# Designing an antibody Fv against a Porphyromonadaceae DUF4248 domain-containing protein

Target sequence: MRTMKTPTQASCEVPPLEFRAYAVKELATLYFPHCEPGYAGRCLRRLIRRDPELLRQLQERGYRTRAHYLPPVAVQVLLEHLGTPQDFYEILRKS

Starting Fv, numbered sequentially along each chain: VH: QVQLKESGPGLVAPSQSLSITCTVSGLDLNIIALNWVRQPPGKGLEWLGMIGPFGDTDYNSTLKSRLSISKDNSKSQIFLKMNSLQTIDDARYYCVRLHGNHGTAAYWGQGTLVTVSA VL: QAVVTQESALTTSPGETVTLTCRSSTGAVTTSNYANWVQEKPDHLFTGLIGATSNRNPGVPARFSGSLIGDKAALTITGAQTEDEAIYFCALYYSDVWVFGGGTKLTVL

Co-folded model of the target and the binder:
């Protein structure tokens, strides 16, 4: 069944996360694909900072405040907490 | 269909404030960032600032003390306020989406002309 | 403050290939500058052509392409047409700000 929404601008194909290290900027642009990269980076760091359980789990896997990269196991934690970038994008779009 | 439509006062007296509204359709302000750009008569483009989905802003450093960008997601509008206008602020003011990643484009409004009467 | 520099004017002929460039005062232009190209036609009609260095906007003719050439961003028009006579601006992103170039007036004779 087709929706009444215009599908054009709100849809974004975001690649799935791989099991590898990622730059924080790289992850930010995947989670906030419609924003300039500097803004995206600030948004992702804010999400981490404002979620104590996420921050704790990331720190256990080597994340430090202002880190430029997340190791693969920390990326997995992010995936479990936020969902895939595509899942997260769909949640924001629907808010 | 993406549309960005600017609405402003036309004429502004020197030393007064400018307020411009951009009404957005076809884009979701909960997920995108938008920019303000101006073009003085016969001159090039000058980036003024931007606002993102969560309301955080970035500004042109030379104009920052006079600029304020805000939005109302429920009305699908972003706003530009500029204080202490002078004739050097004569320009056409545009609401713009830049970046163009993932198949989305730079979209430009038609702009609204602002003249600071001497 | 970064300065973005473009050719002030270029002339081409219908059917020719022309390349416009966009140079950064801070060094080589990379994909991290998310180069945007926009076309201005009379009267103050702005059309986005290219975003993020090479992503062509929907509806933009295939003769327009964006790339990095050497240390610069480039807009190439392959087989220029008379309606391509316009002013072309580039914009480069620097961490949290955009900077526009001065614009290139393209004449198609």
């Amino acid at each position: 069944m087709r929706t009444m929404k215009t599908p054009t601008q709100a849809s974004c194909e975001v690649p799935p996360l791989e099991f590898r290290a990622y730059a924080v900027k790289e992850l930010a642009t995947l989670y906030f694909p419609h924003c300039e990269p500097g803004y995206a980076g600030r948004c992702l760091r804010r999400l981490i900072r404002r979620d104590p359980e996420l921050l704790r789990q990331l720190q256990e896997r080597g994340y430090r405040t202002r880190a430029h990269y997340l190791p693969p196991v920390a990326v997995q934690v992010l995936l479990e907490h936020l969902g895939t970038p595509q899942d997260f994008y769909e949640i924001l779009r629907k808010s | 269909q993406v549309q960005l439509k600017e609405s402003g006062p036309g004429l502004v007296a020197p030393s007064q404030s400018l307020s411009i509204t951009c009404t957005v359709s076809g884009l979701d302000l909960n997920i995108i960032a938008l920019n303000w750009v101006r073009q003085p008569p016969g001159k090039g483009l000058e980036w003024l600032g931007m606002i993102g989905p969560f309301g955080d802003t970035d500004y042109n450093s030379t104009l920052k003390s006079r600029l304020s960008i805000s939005k109302d997601n429920s009305k699908s509008q972003i706003f530009l306020k500029m204080n202490s206008l002078q004739t050097i602020d004569d320009a056409r003011y545009y609401c713009v989406r830049l970046h163009g990643n993932h198949g989305t484009a730079a979209y430009w409004g038609q702009g609204t002309l602002v003249t600071v009467s001497a | 403050q970064a300065v973005v520099t473009q050719e002030s004017a270029l002339t081409t002929s219908p059917g020719e290939t022309v390349t416009l460039t966009c140079r950064s005062s801070t060094g080589a232009v990379t994909t991290s500058n998310y180069a945007n190209w926009v076309q201005e036609k009379p009267d103050h009609l702005f059309t986005g052509l290219i975003g993020a260095t090479s992503n062509r906007n929907p509806g933009v003719p295939a003769r327009f392409s964006g790339s990095l050439i050497g240390d610069k961003a480039a807009l190439t028009i392959t087989g220029a047409q008379t309606e391509d006579e316009a002013i072309y601006f580039c914009a480069l992103y620097y961490s949290d700000v955009w900077v526009f170039g001065g614009g290139t007036k393209l004449t198609v004779l």

All structures and effects here are computed predictions, plausible but untested by experiment.

## Heavy-chain G26D

What does an aspartate do in CDR-H1? The ranking hardly moves. Heavy-chain Gly26 only grazes target Gln9, and aspartate finds no lasting partner. The starting design remains the current lead.

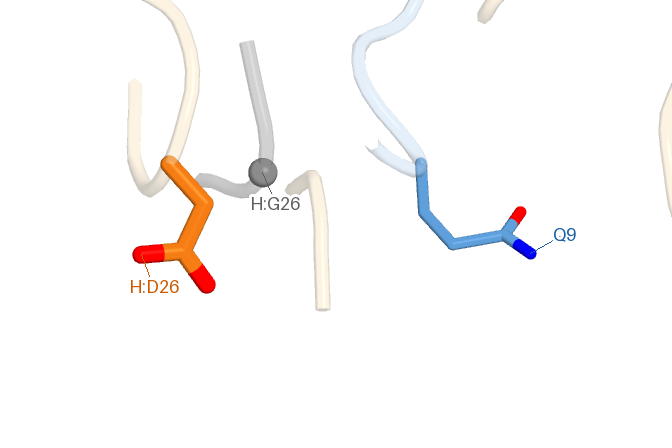
Heavy-chain G26D near target Gln9, with the old side chain gray, the new one orange and target residues blue. Only one of the repeated predictions is pictured each time, with dashes for its possible hydrogen bonds; some don't hold up in repeat predictions, and the text doesn't count them.

## Light-chain Y93F

Can phenylalanine stand in for tyrosine? The variant ranks far worse. Light-chain Tyr93 rests against target Glu36 and Pro37 and hydrogen-bonds to the Gly38 backbone. With phenylalanine, the model cannot place the antibody reliably, suggesting that the missing hydroxyl matters.

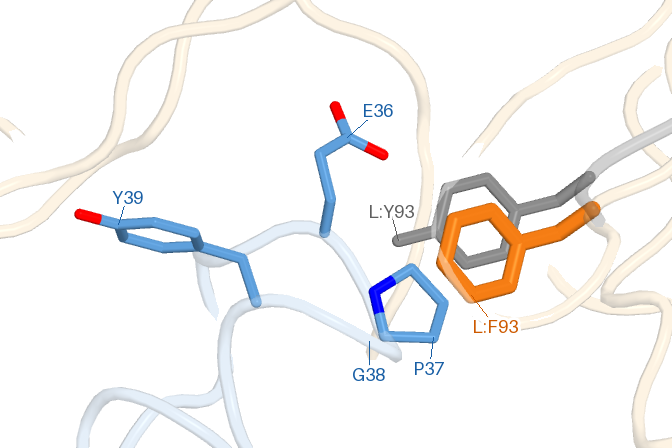
Light-chain Y93F beside target Glu36, Pro37, Gly38 and Tyr39.

## Light-chain Y93R

How does arginine fare here? It brings a large predicted loss, again without a dependable binding geometry. Arginine can donate hydrogen bonds but lacks the ring, so this site probably needs ring and hydroxyl together. Light-chain Tyr93 stays.

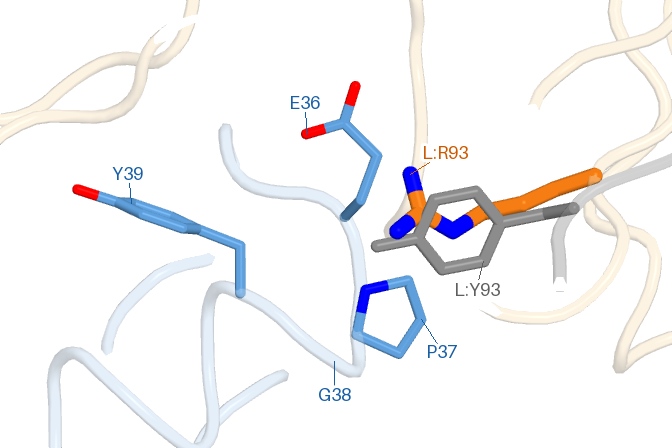
Light-chain Y93R beside target Glu36, Pro37, Gly38 and Tyr39.

## Heavy-chain P53F

What happens with an aromatic ring in CDR-H2? The modelled interaction gets weaker. Heavy-chain Pro53 sits against target Cys35 and Tyr39, whereas the phenylalanine variant has no trustworthy placement. The ring may be too bulky, and proline stays.

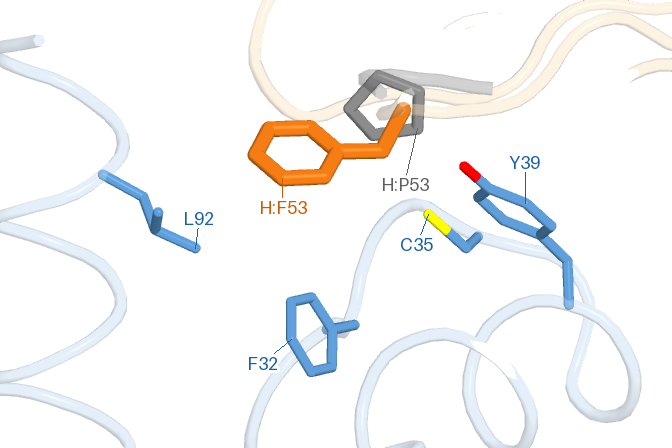
Heavy-chain P53F with target Phe32, Cys35, Tyr39 and Leu92.

## Heavy-chain I31V + M50R

What comes of a shorter side chain and a new charge? The variant ranks about level and is set aside. Heavy-chain Val31 keeps isoleucine's contacts with target Tyr89, Leu92 and Arg93. Heavy-chain Arg50 forms a salt bridge with target Glu36, but loses methionine's packing on Tyr39 and lies near the positive Arg42. These effects may cancel.

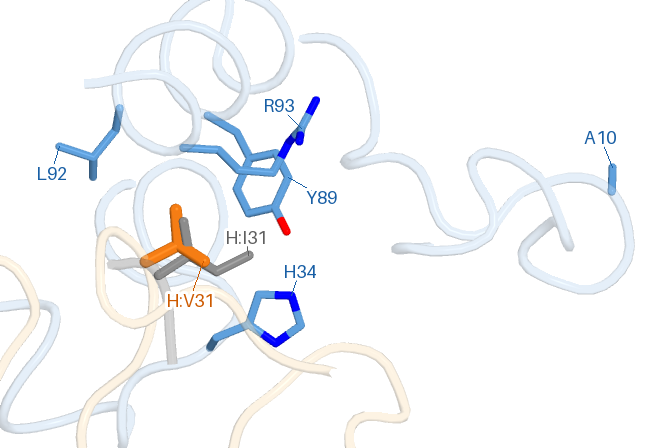
Heavy-chain I31V with target His34, Tyr89, Leu92 and Arg93.

## Heavy-chain T104N

Does asparagine alter the grip of CDR-H3? Predicted binding is essentially unchanged. Heavy-chain Thr104 touches target His34, while asparagine does not. Heavy-chain Asn101 picks up that contact, although heavy-chain Ala33 loses its backbone hydrogen bond to the same histidine. Threonine stays.

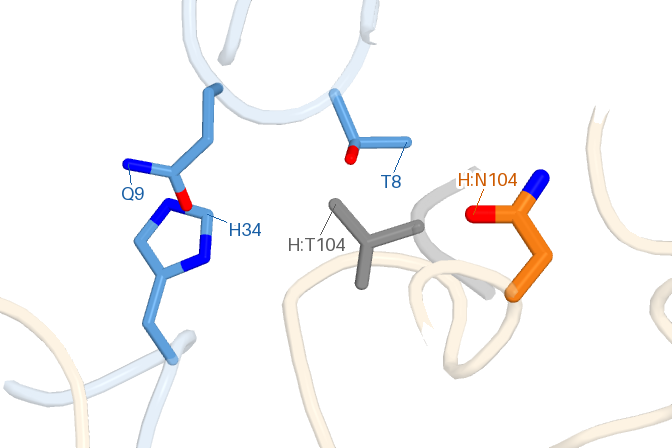
Heavy-chain T104N near target Thr8, Gln9 and His34.

## Heavy-chain D28S

What follows from removing a negative charge in CDR-H1? The variant is predicted to bind more tightly and becomes the current lead. The backbone of heavy-chain Asp28 hydrogen-bonds to target Gln9, whereas serine merely brushes target Arg93. The contacts do not explain the gain.

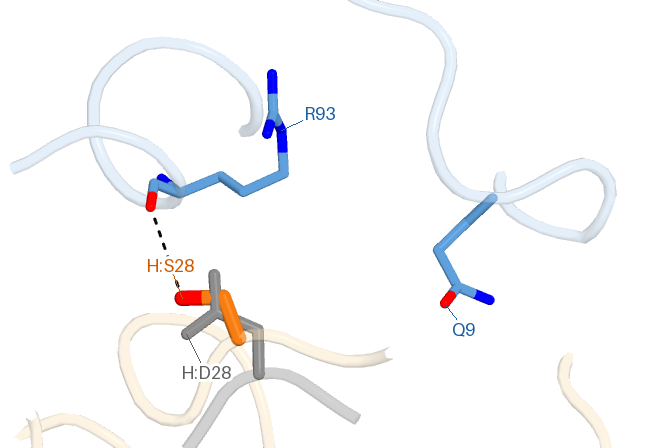
Heavy-chain D28S with target Gln9 and Arg93.

## Heavy-chain N30R + G55S

Do larger polar residues make a difference? The ranking holds steady, so neither is kept. Heavy-chain Asn30 only skims target Leu92, Arg93 and Ser95, while arginine packs against Ser95 and hydrogen-bonds to its backbone. Heavy-chain Ser55, however, lacks glycine's backbone hydrogen bond to target Tyr39, possibly an even trade.

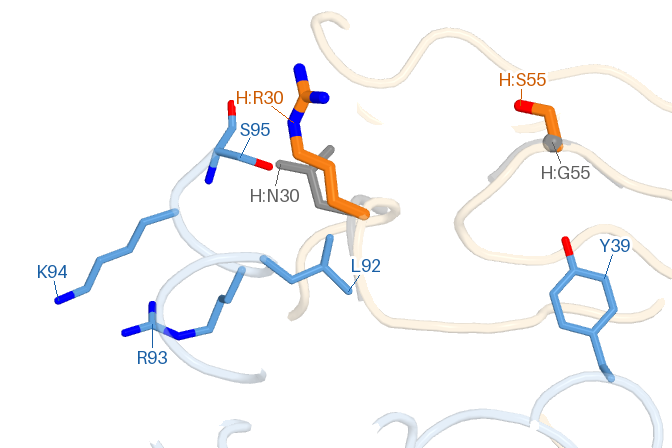
Heavy-chain N30R + G55S with target Tyr39, Leu92, Arg93 and Ser95.

## Heavy-chain P53I

How does a branched aliphatic residue compare with proline? It gives a predicted gain and joins the current lead. Heavy-chain Ile53 keeps the contact with target Tyr39, adds a backbone hydrogen bond to it, and reaches Phe32 and Cys43 in place of Cys35. Heavy-chain Asp56 exchanges its salt bridge with target Arg46 for a hydrogen bond to Tyr39. Isoleucine probably fills this hydrophobic patch without phenylalanine's bulk.

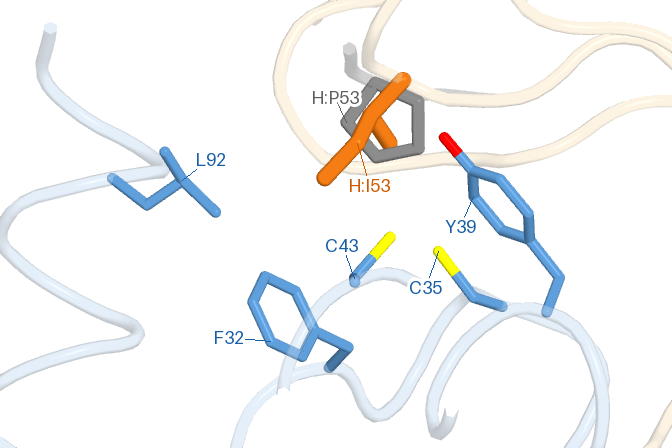
Heavy-chain P53I with target Phe32, Cys35, Tyr39 and Cys43.

## Heavy-chain T104S

Does threonine's methyl group matter? The model sees little difference. Like asparagine, heavy-chain Ser104 loses touch with target His34, and heavy-chain Asn101 moves against it. Threonine stays, though its contact seems dispensable.

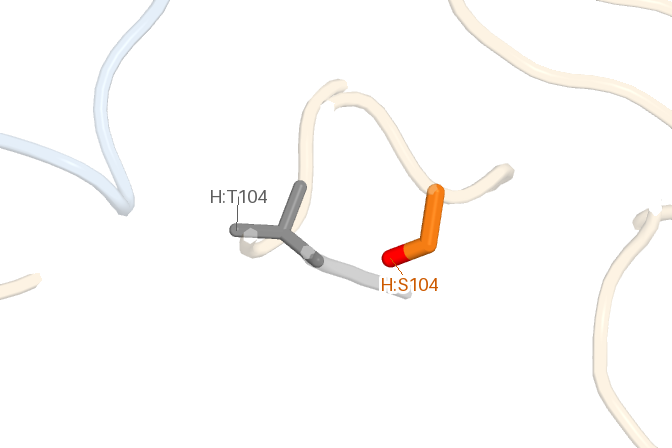
Heavy-chain T104S, with the old binder laid onto the new pose and no target residue close enough to draw.

## Heavy-chain I31V + H99Y

What does valine do alongside a tyrosine in CDR-H3? This pair ranks better, and both are carried forward. Heavy-chain His99 has no stable partner, but tyrosine lies across target Cys35, Glu36 and Pro37. Heavy-chain Asn101 gains a backbone hydrogen bond with target Pro33. Heavy-chain Val31 gives up target His34 while keeping Tyr89, Leu92 and Arg93. The added packing may help, but neither substitution is tested alone.

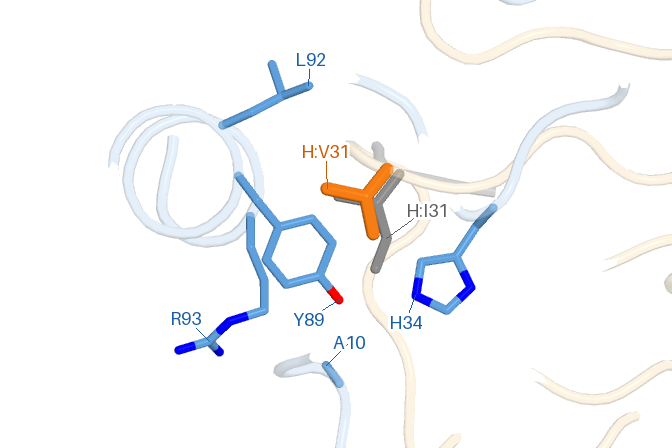
Heavy-chain I31V with target His34, Tyr89, Leu92 and Arg93.

## Heavy-chain I32N + R97K

What about an amide in CDR-H1 and a lysine in CDR-H3? The modelled interaction gets stronger, making this the current lead. Heavy-chain Asn32 retains isoleucine's packing on target His34 and adds a hydrogen bond to Gln9. Heavy-chain Lys97 bonds to the backbone of target His34, where arginine bonds to the side chain. Heavy-chain Asp56 regains its salt bridge with target Arg46, while light-chain Asp96 loses one with target Arg42. Better-matched polar contacts may explain the gain, which belongs to the pair.

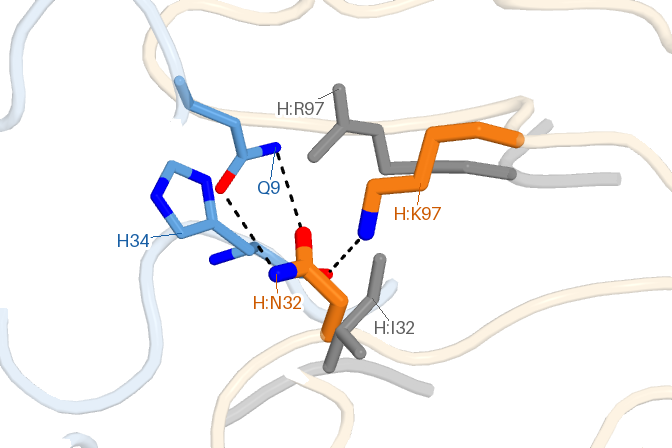
Heavy-chain I32N + R97K with target Gln9 and His34.

## Heavy-chain I53W + Y99M

How do tryptophan and methionine fare together? By the model, this variant is far less likely to bind, and it is dropped. Heavy-chain Ile53 and Tyr99 both cover target Cys35 and nearby residues, but their replacements yield no reliable complex. Crowding by tryptophan would fit the phenylalanine result, although methionine may contribute.

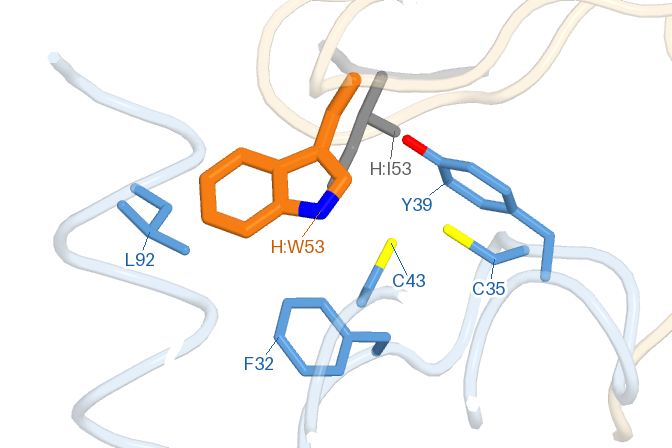
Heavy-chain I53W with target Phe32, Cys35, Tyr39 and Cys43.

## Heavy-chain K97R + light-chain W98R

What do two arginines bring? The variant ranks much the same and is not adopted. Light-chain Arg98 replaces tryptophan's packing and hydrogen bond with a salt bridge to target Glu36. Heavy-chain Arg97 loses lysine's backbone bond to target His34, and heavy-chain Ala33 and Asn35 lose their bonds to target His34 and Glu36, respectively. The charge pairing may only offset those losses.

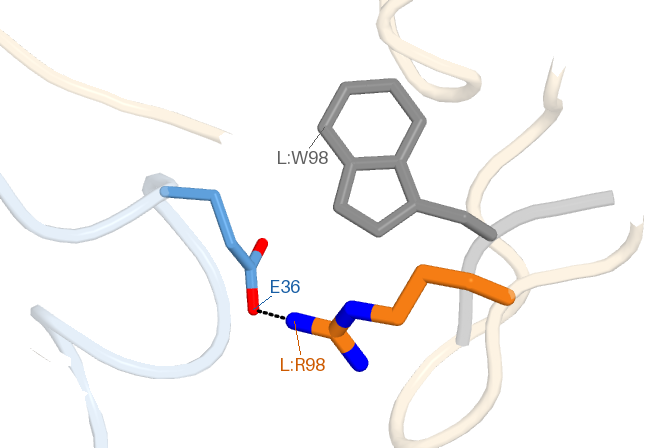
Light-chain W98R beside target Glu36.

## Heavy-chain Y99N

Can a small amide replace the ring? There is no clear predicted change. Heavy-chain Asn99 abandons tyrosine's packing on target Cys35, Glu36 and Pro37, while heavy-chain Asn101 shifts its hydrogen bonding from target Pro33 and His34 to the Thr29 backbone. Tyrosine stays, but the loop seems able to adapt without it.

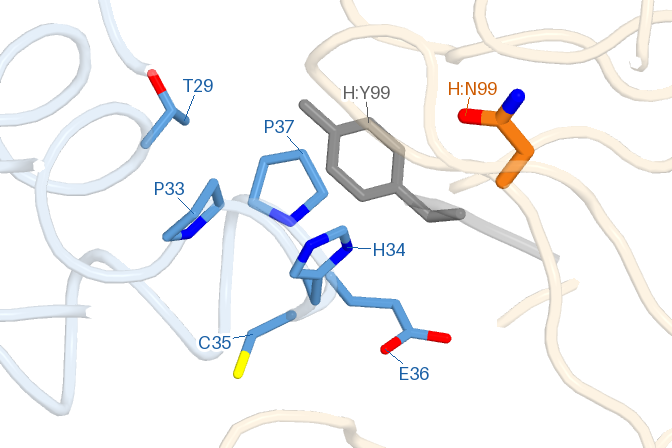
Heavy-chain Y99N with target Thr29, Pro33, Cys35, Glu36 and Pro37.

## Heavy-chain G26F + Y99L

What do two nonpolar substitutions change? Predicted binding stays about even, and neither is kept. Heavy-chain Phe26 leans on target Thr8, which glycine scarcely reaches. Heavy-chain Leu99 holds target Cys35 and Pro37 and trades Glu36 for His34. Heavy-chain His102 takes over from Asn101 at target Pro33 and His34, again suggesting an adaptable loop.

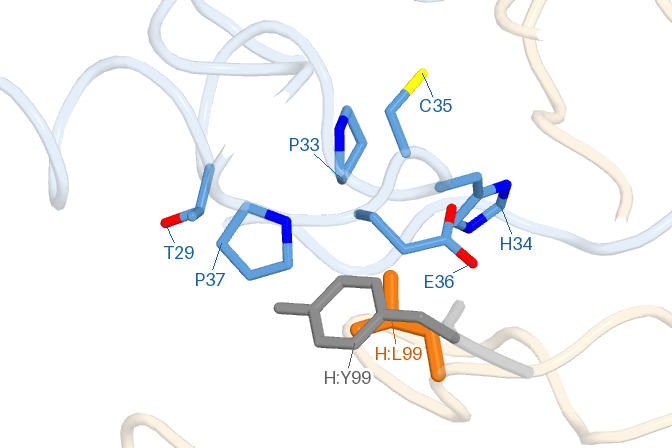
Heavy-chain Y99L with target Pro33, His34, Cys35, Glu36 and Pro37.

## Heavy-chain N30Y + K97N

What results from a ring at position 30 and an amide at 97? The variant is predicted to bind more weakly and is discarded. In the current lead, heavy-chain Asn30 packs against target Arg93 and hydrogen-bonds to its backbone, while tyrosine only rests on target Ser95. Heavy-chain Asn97 loses lysine's bond to the target His34 backbone. Either substitution could be responsible.

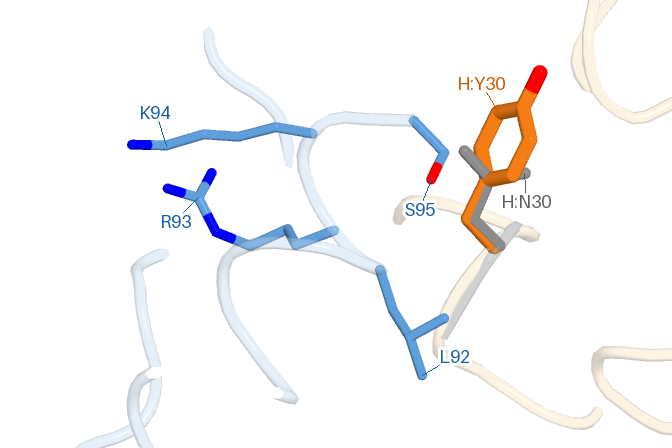
Heavy-chain N30Y with target Leu92, Arg93, Lys94 and Ser95.

## The final design

The best design carries heavy-chain D28S + I31V + I32N + P53I + R97K + H99Y, with the light chain unchanged. It ranks far better than the start, and its interface is predicted with confidence.

Final sequence: VH: QVQLKESGPGLVAPSQSLSITCTVSGLSLNVNALNWVRQPPGKGLEWLGMIGIFGDTDYNSTLKSRLSISKDNSKSQIFLKMNSLQTIDDARYYCVKLYGNHGTAAYWGQGTLVTVSA VL: QAVVTQESALTTSPGETVTLTCRSSTGAVTTSNYANWVQEKPDHLFTGLIGATSNRNPGVPARFSGSLIGDKAALTITGAQTEDEAIYFCALYYSDVWVFGGGTKLTVL

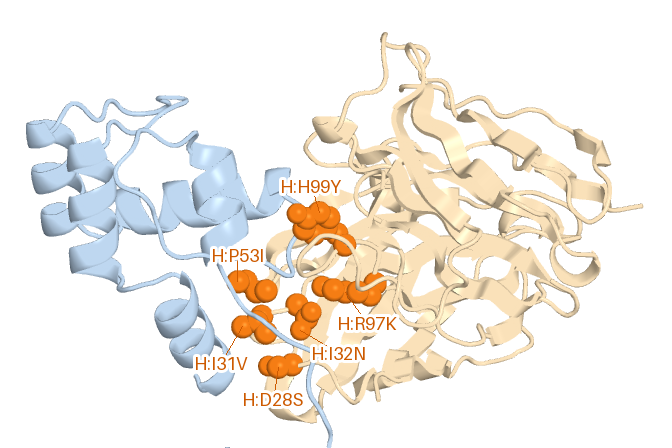
The final complex, with the target pale blue, the binder pale orange and side chains that differ from the start as orange spheres.

## What this target wants

The predictions favor a binder centered on the target stretch from Phe32 to Tyr39. Light-chain position 93 needs tyrosine's ring and hydroxyl against target Glu36, Pro37 and Gly38. Heavy-chain position 53 favors a medium-sized aliphatic residue such as isoleucine, beside heavy-chain Phe54, on the hydrophobic patch around target Phe32 and Tyr39.

Polar contacts surround this core. Heavy-chain Asn32 with Lys97 suits target Gln9 and His34. Heavy-chain Asn35 and light-chain Trp98 hydrogen-bond to target Glu36, and heavy-chain Asp56 and Asp58 pair with target Arg46 and Arg42. On the heavy chain, serine is preferred to aspartate at 28, valine suffices at 31 against target Tyr89, Leu92 and Arg93, and positions 26, 99 and 104 tolerate variety.

The model argues against replacing light-chain Tyr93, placing large aromatics at heavy-chain 53, or combining heavy-chain Tyr30 with Asn97. Variants that add an arginine salt bridge to target Glu36 show no net predicted gain.